# Nanobody swaps against a YdhG-like domain-containing protein

The target was a YdhG-like domain-containing protein from Gammaproteobacteria, possibly a single domain of it. Its modelled site combined helix, strand and loop surfaces, mixing charged and aromatic side chains.

Target sequence: MDFSTSDKVNDFLSDIQSISSEQFDMVIAIRDIFLKANEELVEGIKYDGLVFNVSNILVGGIYTYKEHISIEFSNGANFIDTDSVLEGSGKKRRHLKIYESDDISQKNIAYFVNQAVNN

Starting nanobody: QVQLVESGGGMVQPGGSLRLSCAASGFAVSISRMSWVRRAPGKGPEWVSTIYRYEGDTSYADSVKGRFTISRDNAKNTLYLQMNSLKPEDTALYYCTAGYGGLFGSSDDDYDYWGQGTQVTVSS

Here is the predicted structure of the unmutated complex.
Amino acid sequence: MDFSTSDKVNDFLSDIQSISSEQFDMVIAIRDIFLKANEELVEGIKYDGLVFNVSNILVGGIYTYKEHISIEFSNGANFIDTDSVLEGSGKKRRHLKIYESDDISQKNIAYFVNQAVNN
Amino acid sequence: QVQLVESGGGMVQPGGSLRLSCAASGFAVSISRMSWVRRAPGKGPEWVSTIYRYEGDTSYADSVKGRFTISRDNAKNTLYLQMNSLKPEDTALYYCTAGYGGLFGSSDDDYDYWGQGTQVTVSS
């Protein structure tokens, strides 16, 4: 079965799967965290990343790089981040870097994703 | 055996136009993230523009936005940079670059493959 109702998302995920099963597994895990956090999310592709919109407003995305995955939060500067783990110096945008599967649970991604998709 | 060969550089007066070409071999431009990077005399590399694999997306440095247009011709396997309203500060060696595999984004500063460059000189 296809991963998504979007042909572009299916192509993107299939391409990652063919190149790196490790990165694919991490992208799927992070994607599932986003989609579980808000059932009204619409996923798509922008700037070669998997992005998520709520009511046509971009709230976050997943970008794959050679050595890591970056989870971007469009309004991350406004998040509660007591341990200052979010990176970025812009006015609104923040990100998390994921180097391996253990990072997904250890960096509390669901906590930040819920702030991104429910604000 | 990825190869990138730039052409179309030259001398032009301020306000003029040039179109740079980058002939690619060893991969398809249609499935690659590709960029133009320039190096002015005495300066390090400066990112100019990117065209992303999943079509419809392009991005530009603020210094060239509105004057330069990145594009590609999949049938000719060629990347282009249309440069209009050229200024003396656009004088540089222009490089065509490609990211690894085109399926994974390189980091913003990580260009896996480079051409030899083509010189653009805007004389005042």

All structures and binding effects here were computed, and none was measured experimentally. Numbering runs sequentially along each chain rather than following an antibody scheme.

Initially, the nanobody engaged mostly through CDR2. Its Y52 rested on target Y47 and D48, while R53, Y54 and D57 spanned target F12, D15 and I45 through D48. In CDR3, D112 formed a salt bridge with target K66. Every swap was made in the nanobody, starting from the working design, meaning the best so far.

## Design 1: E55N

E55 in CDR2 only grazed target K8. The swap was predicted to be tolerated, without a gain, and was not kept. N55 lay against K8 and hydrogen-bonded to the target's I45 backbone, contacts that apparently added little.

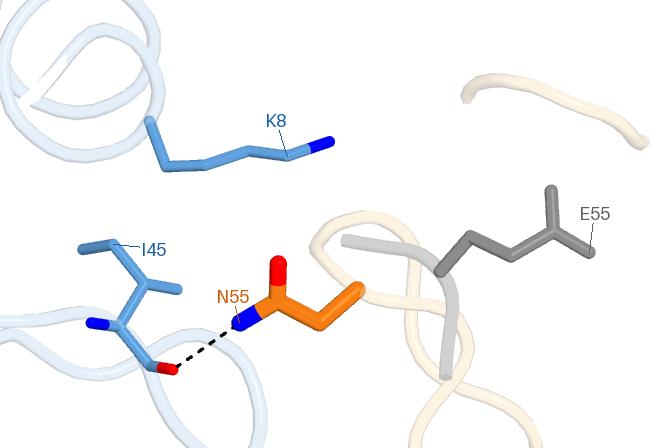
E55N near target K8 and I45, with the old side chain gray, the new one orange and target residues blue. In every panel, a dashed line is a polar contact in that particular model; the discussion ignores those that don't recur across predictions.

## Design 2: R53I, Y54F, L103V, S106D

R53 formed a salt bridge with target D15, and Y54 hydrogen-bonded to that same residue while contacting target F12, I45 and D48. L103 and S106 in CDR3 had no lasting contacts. This was a poorer predicted binder and was dropped. It could not be placed reliably, plausibly because D15 lost both its charged partner and the tyrosine hydroxyl.

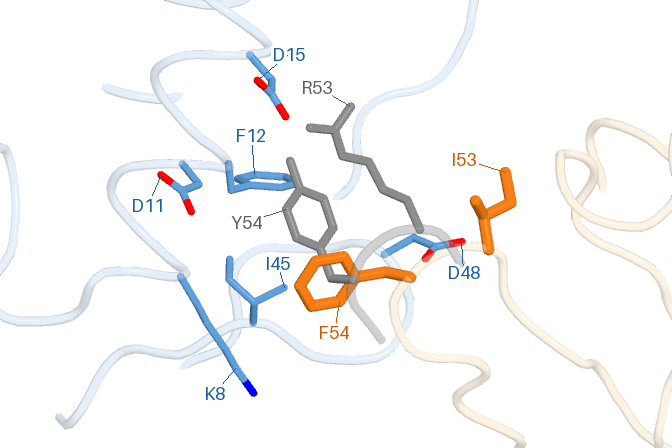
Y54F and R53I, with target residues including F12, D15 and D48.

## Design 3: R53N, L103N, G105D, S107Y

R53 paired with target D15 and made a backbone hydrogen bond to target D48, whereas the three CDR3 residues lacked stable partners. The design was expected to be a weaker binder and was set aside. No dependable pose emerged. Losing arginine's charge was a likely cause, though not an isolated one.

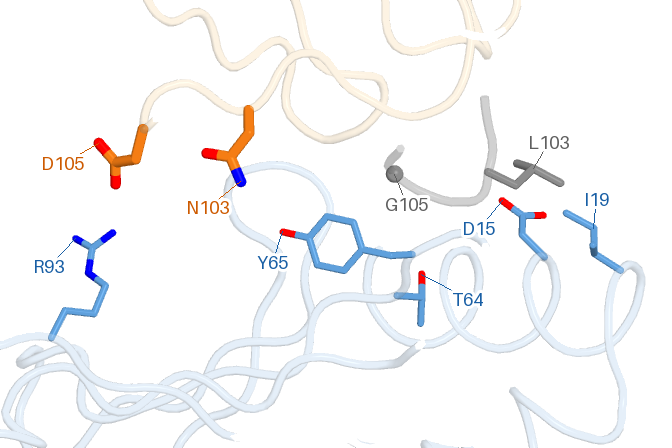
L103N and G105D overlaid on the earlier pose, near target D15, I19, T64 and Y65.

## Design 4: D57E, Y100R, G102N

D57 made a salt bridge with target K46 and a hydrogen bond to the target's Y47 backbone. Y100 and G102 in CDR3 held no regular contacts. The combination was predicted to be advantageous and became the working design.

R100 hydrogen-bonded to target Q23 and T64, N102 met target Y65, and Y54 added contacts with target K8 and D11. E57 kept the backbone bond but lost the salt bridge and sat near the similarly charged target D48. Recruiting CDR3 through polar side chains may have outweighed that cost.

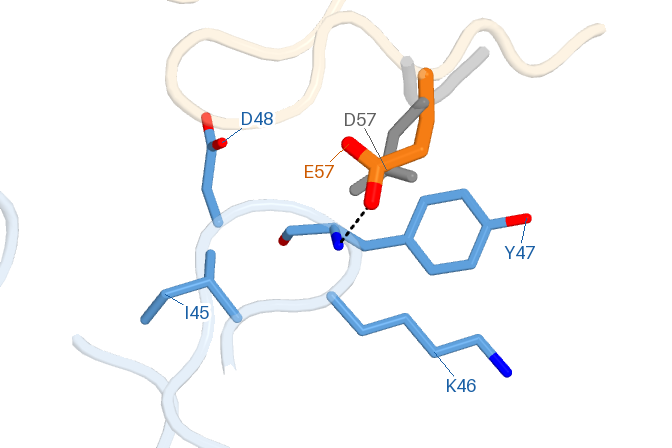
D57E beside target I45, K46, Y47 and D48.

## Design 5: E57L, F104L, D112I

E57 bonded to the target's Y47 backbone. In CDR3, F104 lay against target Y47 and Y63, and D112 now only brushed target K66. This was a far poorer predicted binder and was discarded. With no reliable pose, the cause stayed uncertain, although leucines could supply neither a side-chain hydrogen bond nor an aromatic face.

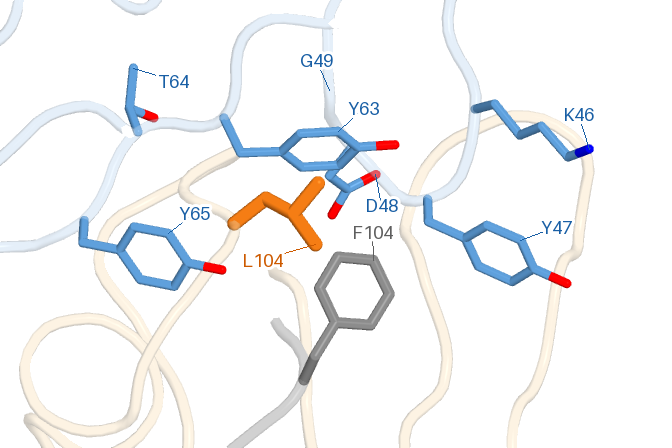
F104L overlaid on the earlier pose, near target Y47, Y63 and Y65.

## Design 6: R33N

R33 in CDR1 made only glancing contact with target D48. The swap was predicted to be severely damaging and was rejected. The nanobody no longer had a well-defined placement, which so slight a contact did not explain. Arginine may have offset nearby negative charge or supported the binding loops.

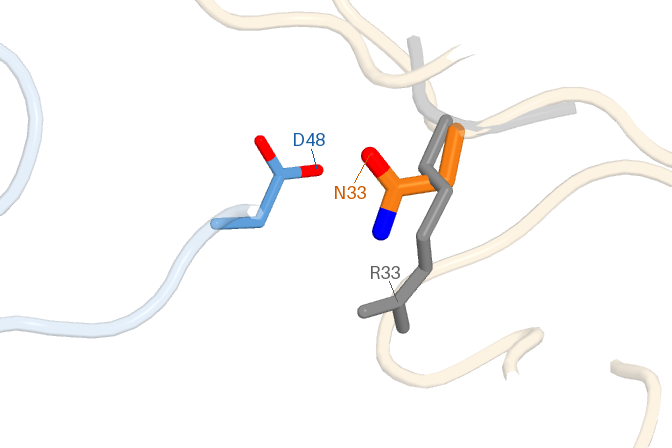
R33N overlaid on the earlier pose, beside target D48.

## Design 7: G101F, L103V, F104P, D108T

Within CDR3, G101 grazed target Y65, L103 contacted target Y63 and Y65, and F104 rested on target Y47 and Y63. D108 touched Y65 and hydrogen-bonded to target H68. The result was a better predicted binder and became the working design.

The pose shifted. F101 settled against target I19, Y65 and K66, P104 met Y65, and the nanobody's N102 gained hydrogen bonds to the target's T64 backbone. V103 scarcely reached Y65, and T108 disengaged. The new ring and backbone pairing probably compensated for the lost contacts, though no single swap could be credited from this comparison.

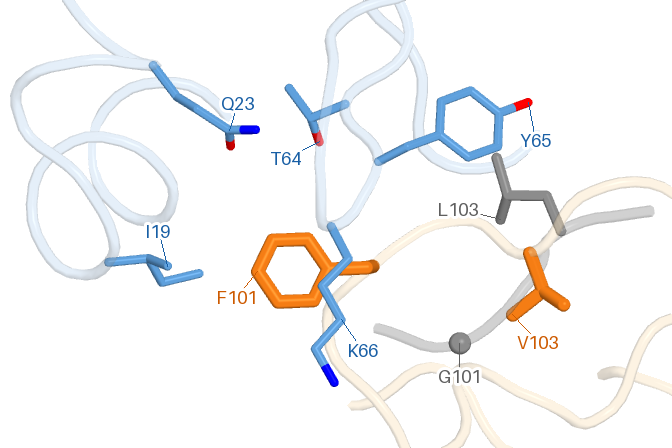
G101F and L103V near target I19, Y65 and K66, with the old binder overlaid on the new pose.

## Design 8: R53K, Y54Q, E55M, F101E

R53 and Y54 engaged target D15 and D48, with Y54 also covering target K8, D11, F12 and I45. E55 touched I45, and F101 contacted target I19, Y65 and K66. The design was expected to be a much weaker binder and was dropped. No trustworthy pose remained. Replacing two aromatic rings with polar side chains probably undermined both loops' packing.

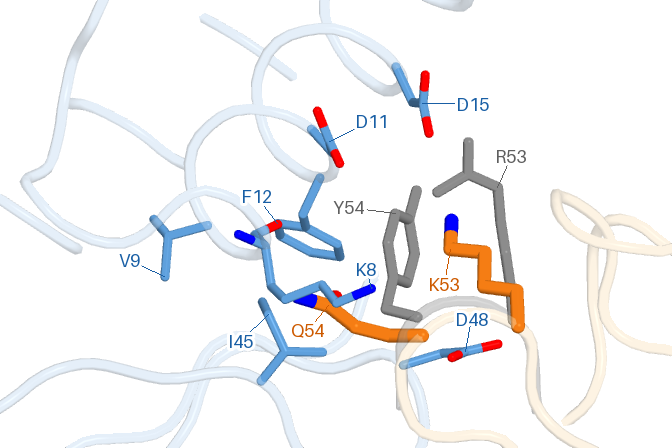
Y54Q and R53K overlaid on the earlier pose, near target F12, D15 and D48.

## Design 9: E55N, E57D, N102A, D110G

E55 contacted target I45, and E57 lay along target K46 and Y47. N102 bonded to target T64 and touched Y65, while D110 in CDR3 brushed target K66. Together the swaps were predicted to be damaging, so the working design stood.

N55 bonded to the I45 backbone and D57 regained the K46 salt bridge, but the pose moved. A102 touched target D15 instead of T64, F101 lost target Y65 and K66, and R100 lost its contact with target I19. Disruption of CDR3 seemingly outweighed the new CDR2 bonds.

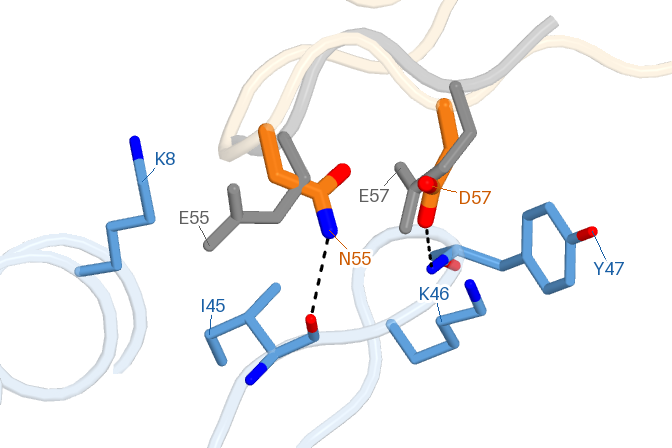
E57D and E55N beside target K8, I45, K46 and Y47.

## Design 10: G99A

G99 in CDR3 had no consistent target partner. Alanine was predicted to be tolerated but was not adopted. It also stayed clear of the target. The R100 contact with target I19, the F101 contact with target Y65 and N102's backbone pairing with target T64 disappeared, so contacts alone did not explain the unchanged outcome.

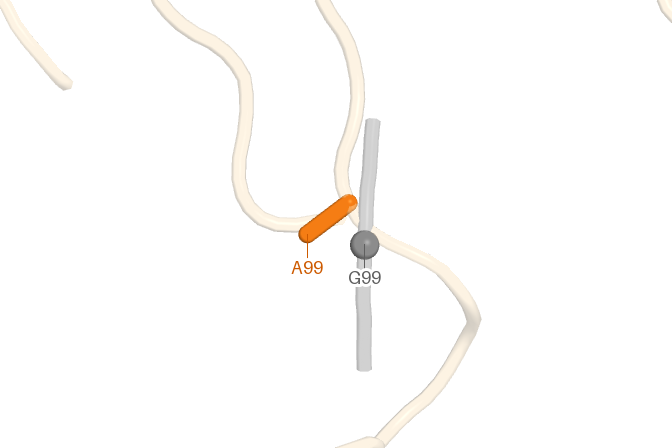
G99A, with no target residue close enough to draw.

## Design 11: D110G

D110 lightly touched target K66. This was an equally good predicted binder, and the working design stayed. G110 still skimmed K66, while E55 lost contact with target I45. The carboxylate at 110 appeared dispensable.

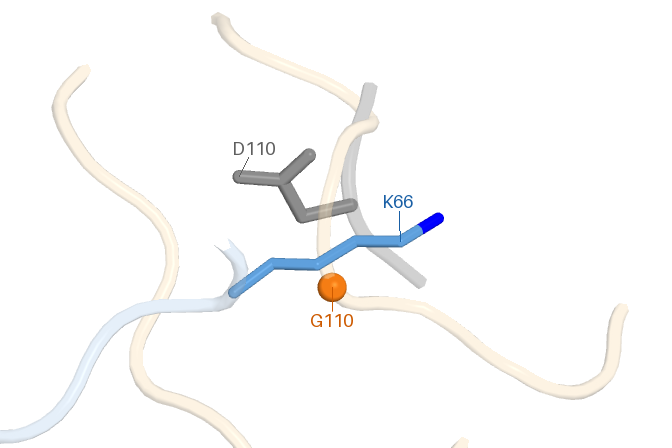
D110G beside target K66.

## Design 12: E55N

E55 rested against target I45 in the working design. The swap was again predicted to be tolerated and was not retained. N55 hydrogen-bonded to target K8 and the I45 backbone without net benefit. Since E55N and D110G were each neutral alone, design 9's decline probably involved N102A, E57D or the combination.

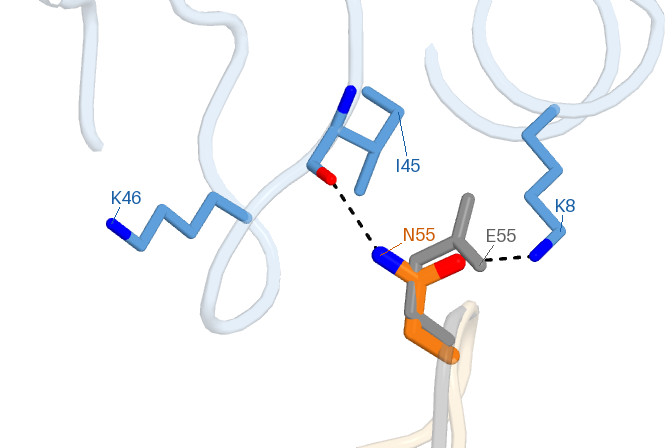
E55N beside target K8, I45 and K46.

## Design 13: I31N

I31 in CDR1 made no persistent target contact. The swap was predicted to be advantageous and entered the working design. N31 made none either, leaving the gain unexplained by contacts. An indirect effect on loop shape was possible.

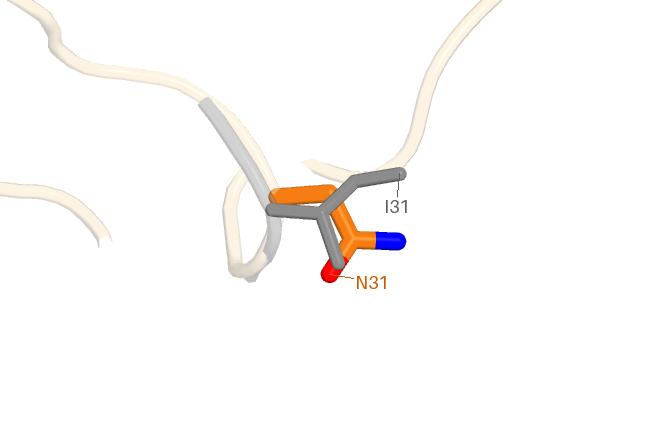
I31N, with no target residue within drawing range.

## Design 14: D110G

D110 now sat against target K66. The design was expected to bind about as strongly and was not carried forward. Glycine lost the contact, again suggesting that it contributed little.

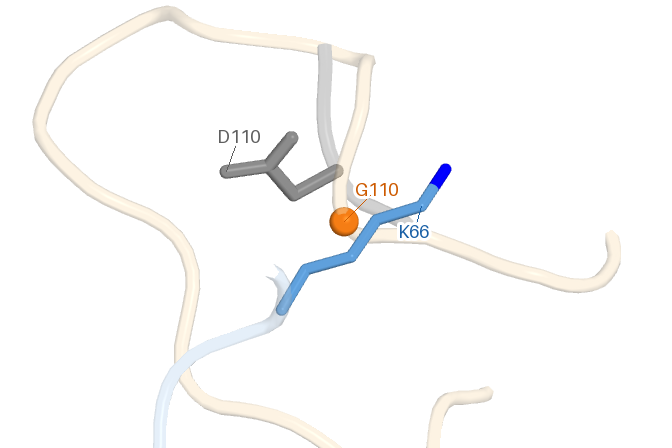
D110G and target K66.

## Design 15: Y54N, E55K, E57V, P104L

Y54 bridged the target's K8 to D15 stretch and its I45 and D48. E55 touched target K8 and I45, E57 target K46 and Y47, and P104 target Y65. This was a far poorer predicted binder and was discarded. It could not be positioned reliably. Losing the tyrosine ring was one plausible cause, as was putting lysine beside target K8.

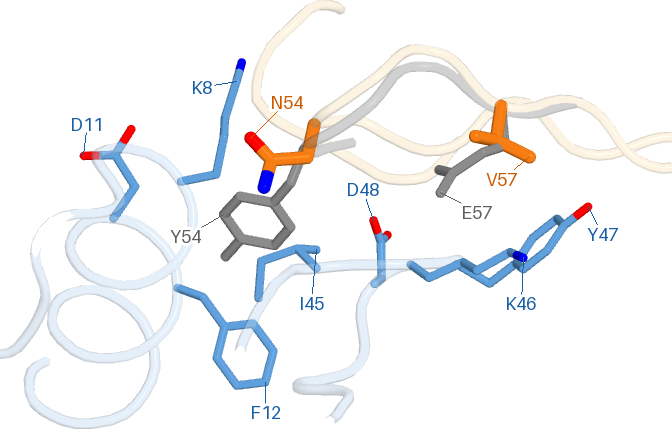
Y54N and E57V overlaid on the earlier pose, near target F12, I45, K46 and Y47.

## Design 16: G105P, D109E, D110G

Of these CDR3 residues, only D110 held a steady contact, with target K66. The swaps were predicted to be tolerated, leaving the working design unchanged. P105 just reached target Y65, while E109 and G110 were unengaged, suggesting that these positions were peripheral.

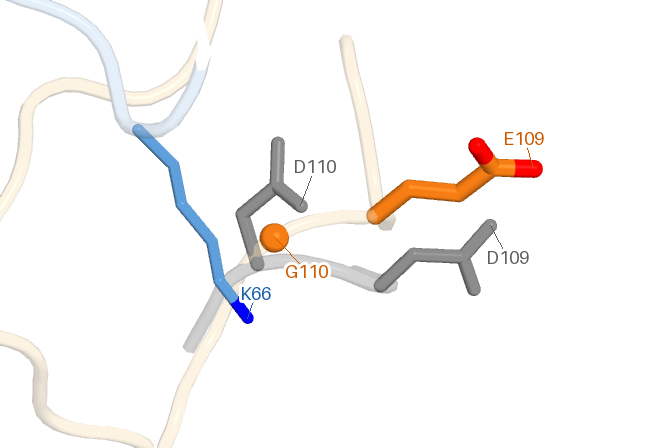
D110G and D109E near target K66.

## Design 17: F101G

F101 lay against target I19, Y65 and K66. The reversion was expected to give a weaker binder and was rejected. G101 had no stable contact. Although V103 moved onto Y65, N102 lost both Y65 and its backbone-to-backbone bond with target T64. This single swap supported a role for the ring, probably in both packing and positioning its neighbor.

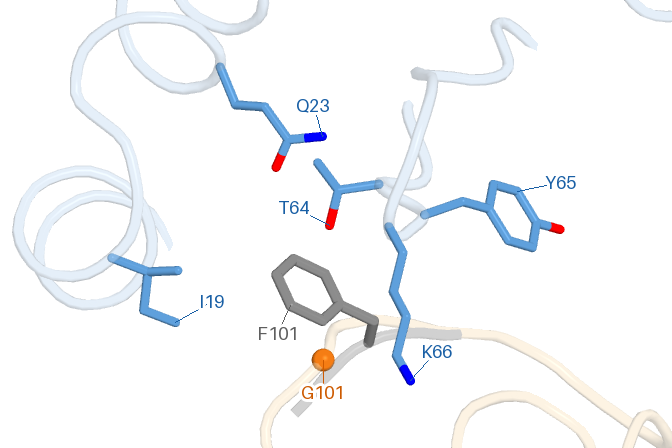
F101G near target I19, T64, Y65 and K66.

## The final design

Design 13 was the best overall, carrying I31N, D57E, Y100R, G101F, G102N, L103V, F104P and D108T. It was a far better predicted binder than the start, with moderate confidence in its modelled interface.

Final nanobody: QVQLVESGGGMVQPGGSLRLSCAASGFAVSNSRMSWVRRAPGKGPEWVSTIYRYEGETSYADSVKGRFTISRDNAKNTLYLQMNSLKPEDTALYYCTAGRFNVPGSSTDDYDYWGQGTQVTVSS

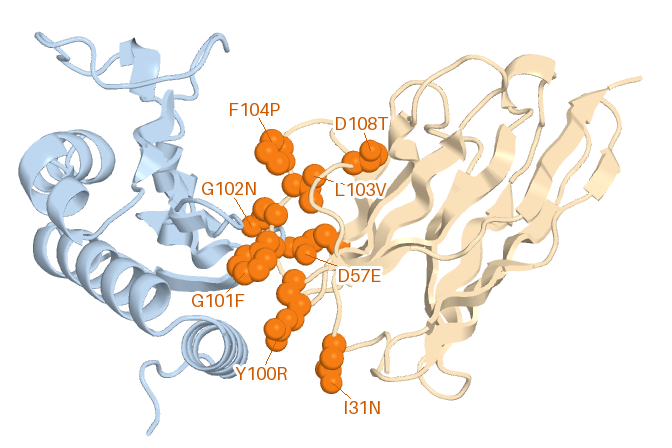
The final complex, with the target pale blue, the nanobody pale orange and side chains differing from the start as orange spheres.

## What this target wants from a binder

The predictions favored two cooperating patches. In CDR2, they favored aromatic Y52 against target Y47 and D48, positive R53 beside target D15, and Y54 providing both broad packing and a hydrogen bond to D15. An acidic residue at 57 bonded to the target's Y47 backbone. Evidence for 53, 54 and 57 came only from combined swaps, and 52 was never varied.

In CDR3, they favored an aromatic ring at 101 against target I19, Y65 and K66, next to a polar N102 bonding to the target's T64 backbone. R100 and P104 added packing on I19 and Y65, respectively. In CDR1, arginine was preferred to asparagine at 33, and asparagine to isoleucine at 31, despite little or no direct contact.

The predictions disfavored removing the ring at 101, swapping R33 for asparagine, and combinations that replaced R53 or Y54 or made 57 hydrophobic. Positions 99, 105, 109 and 110 accepted some swaps without benefit, and extra hydrogen bonds at 55 brought no predicted gain.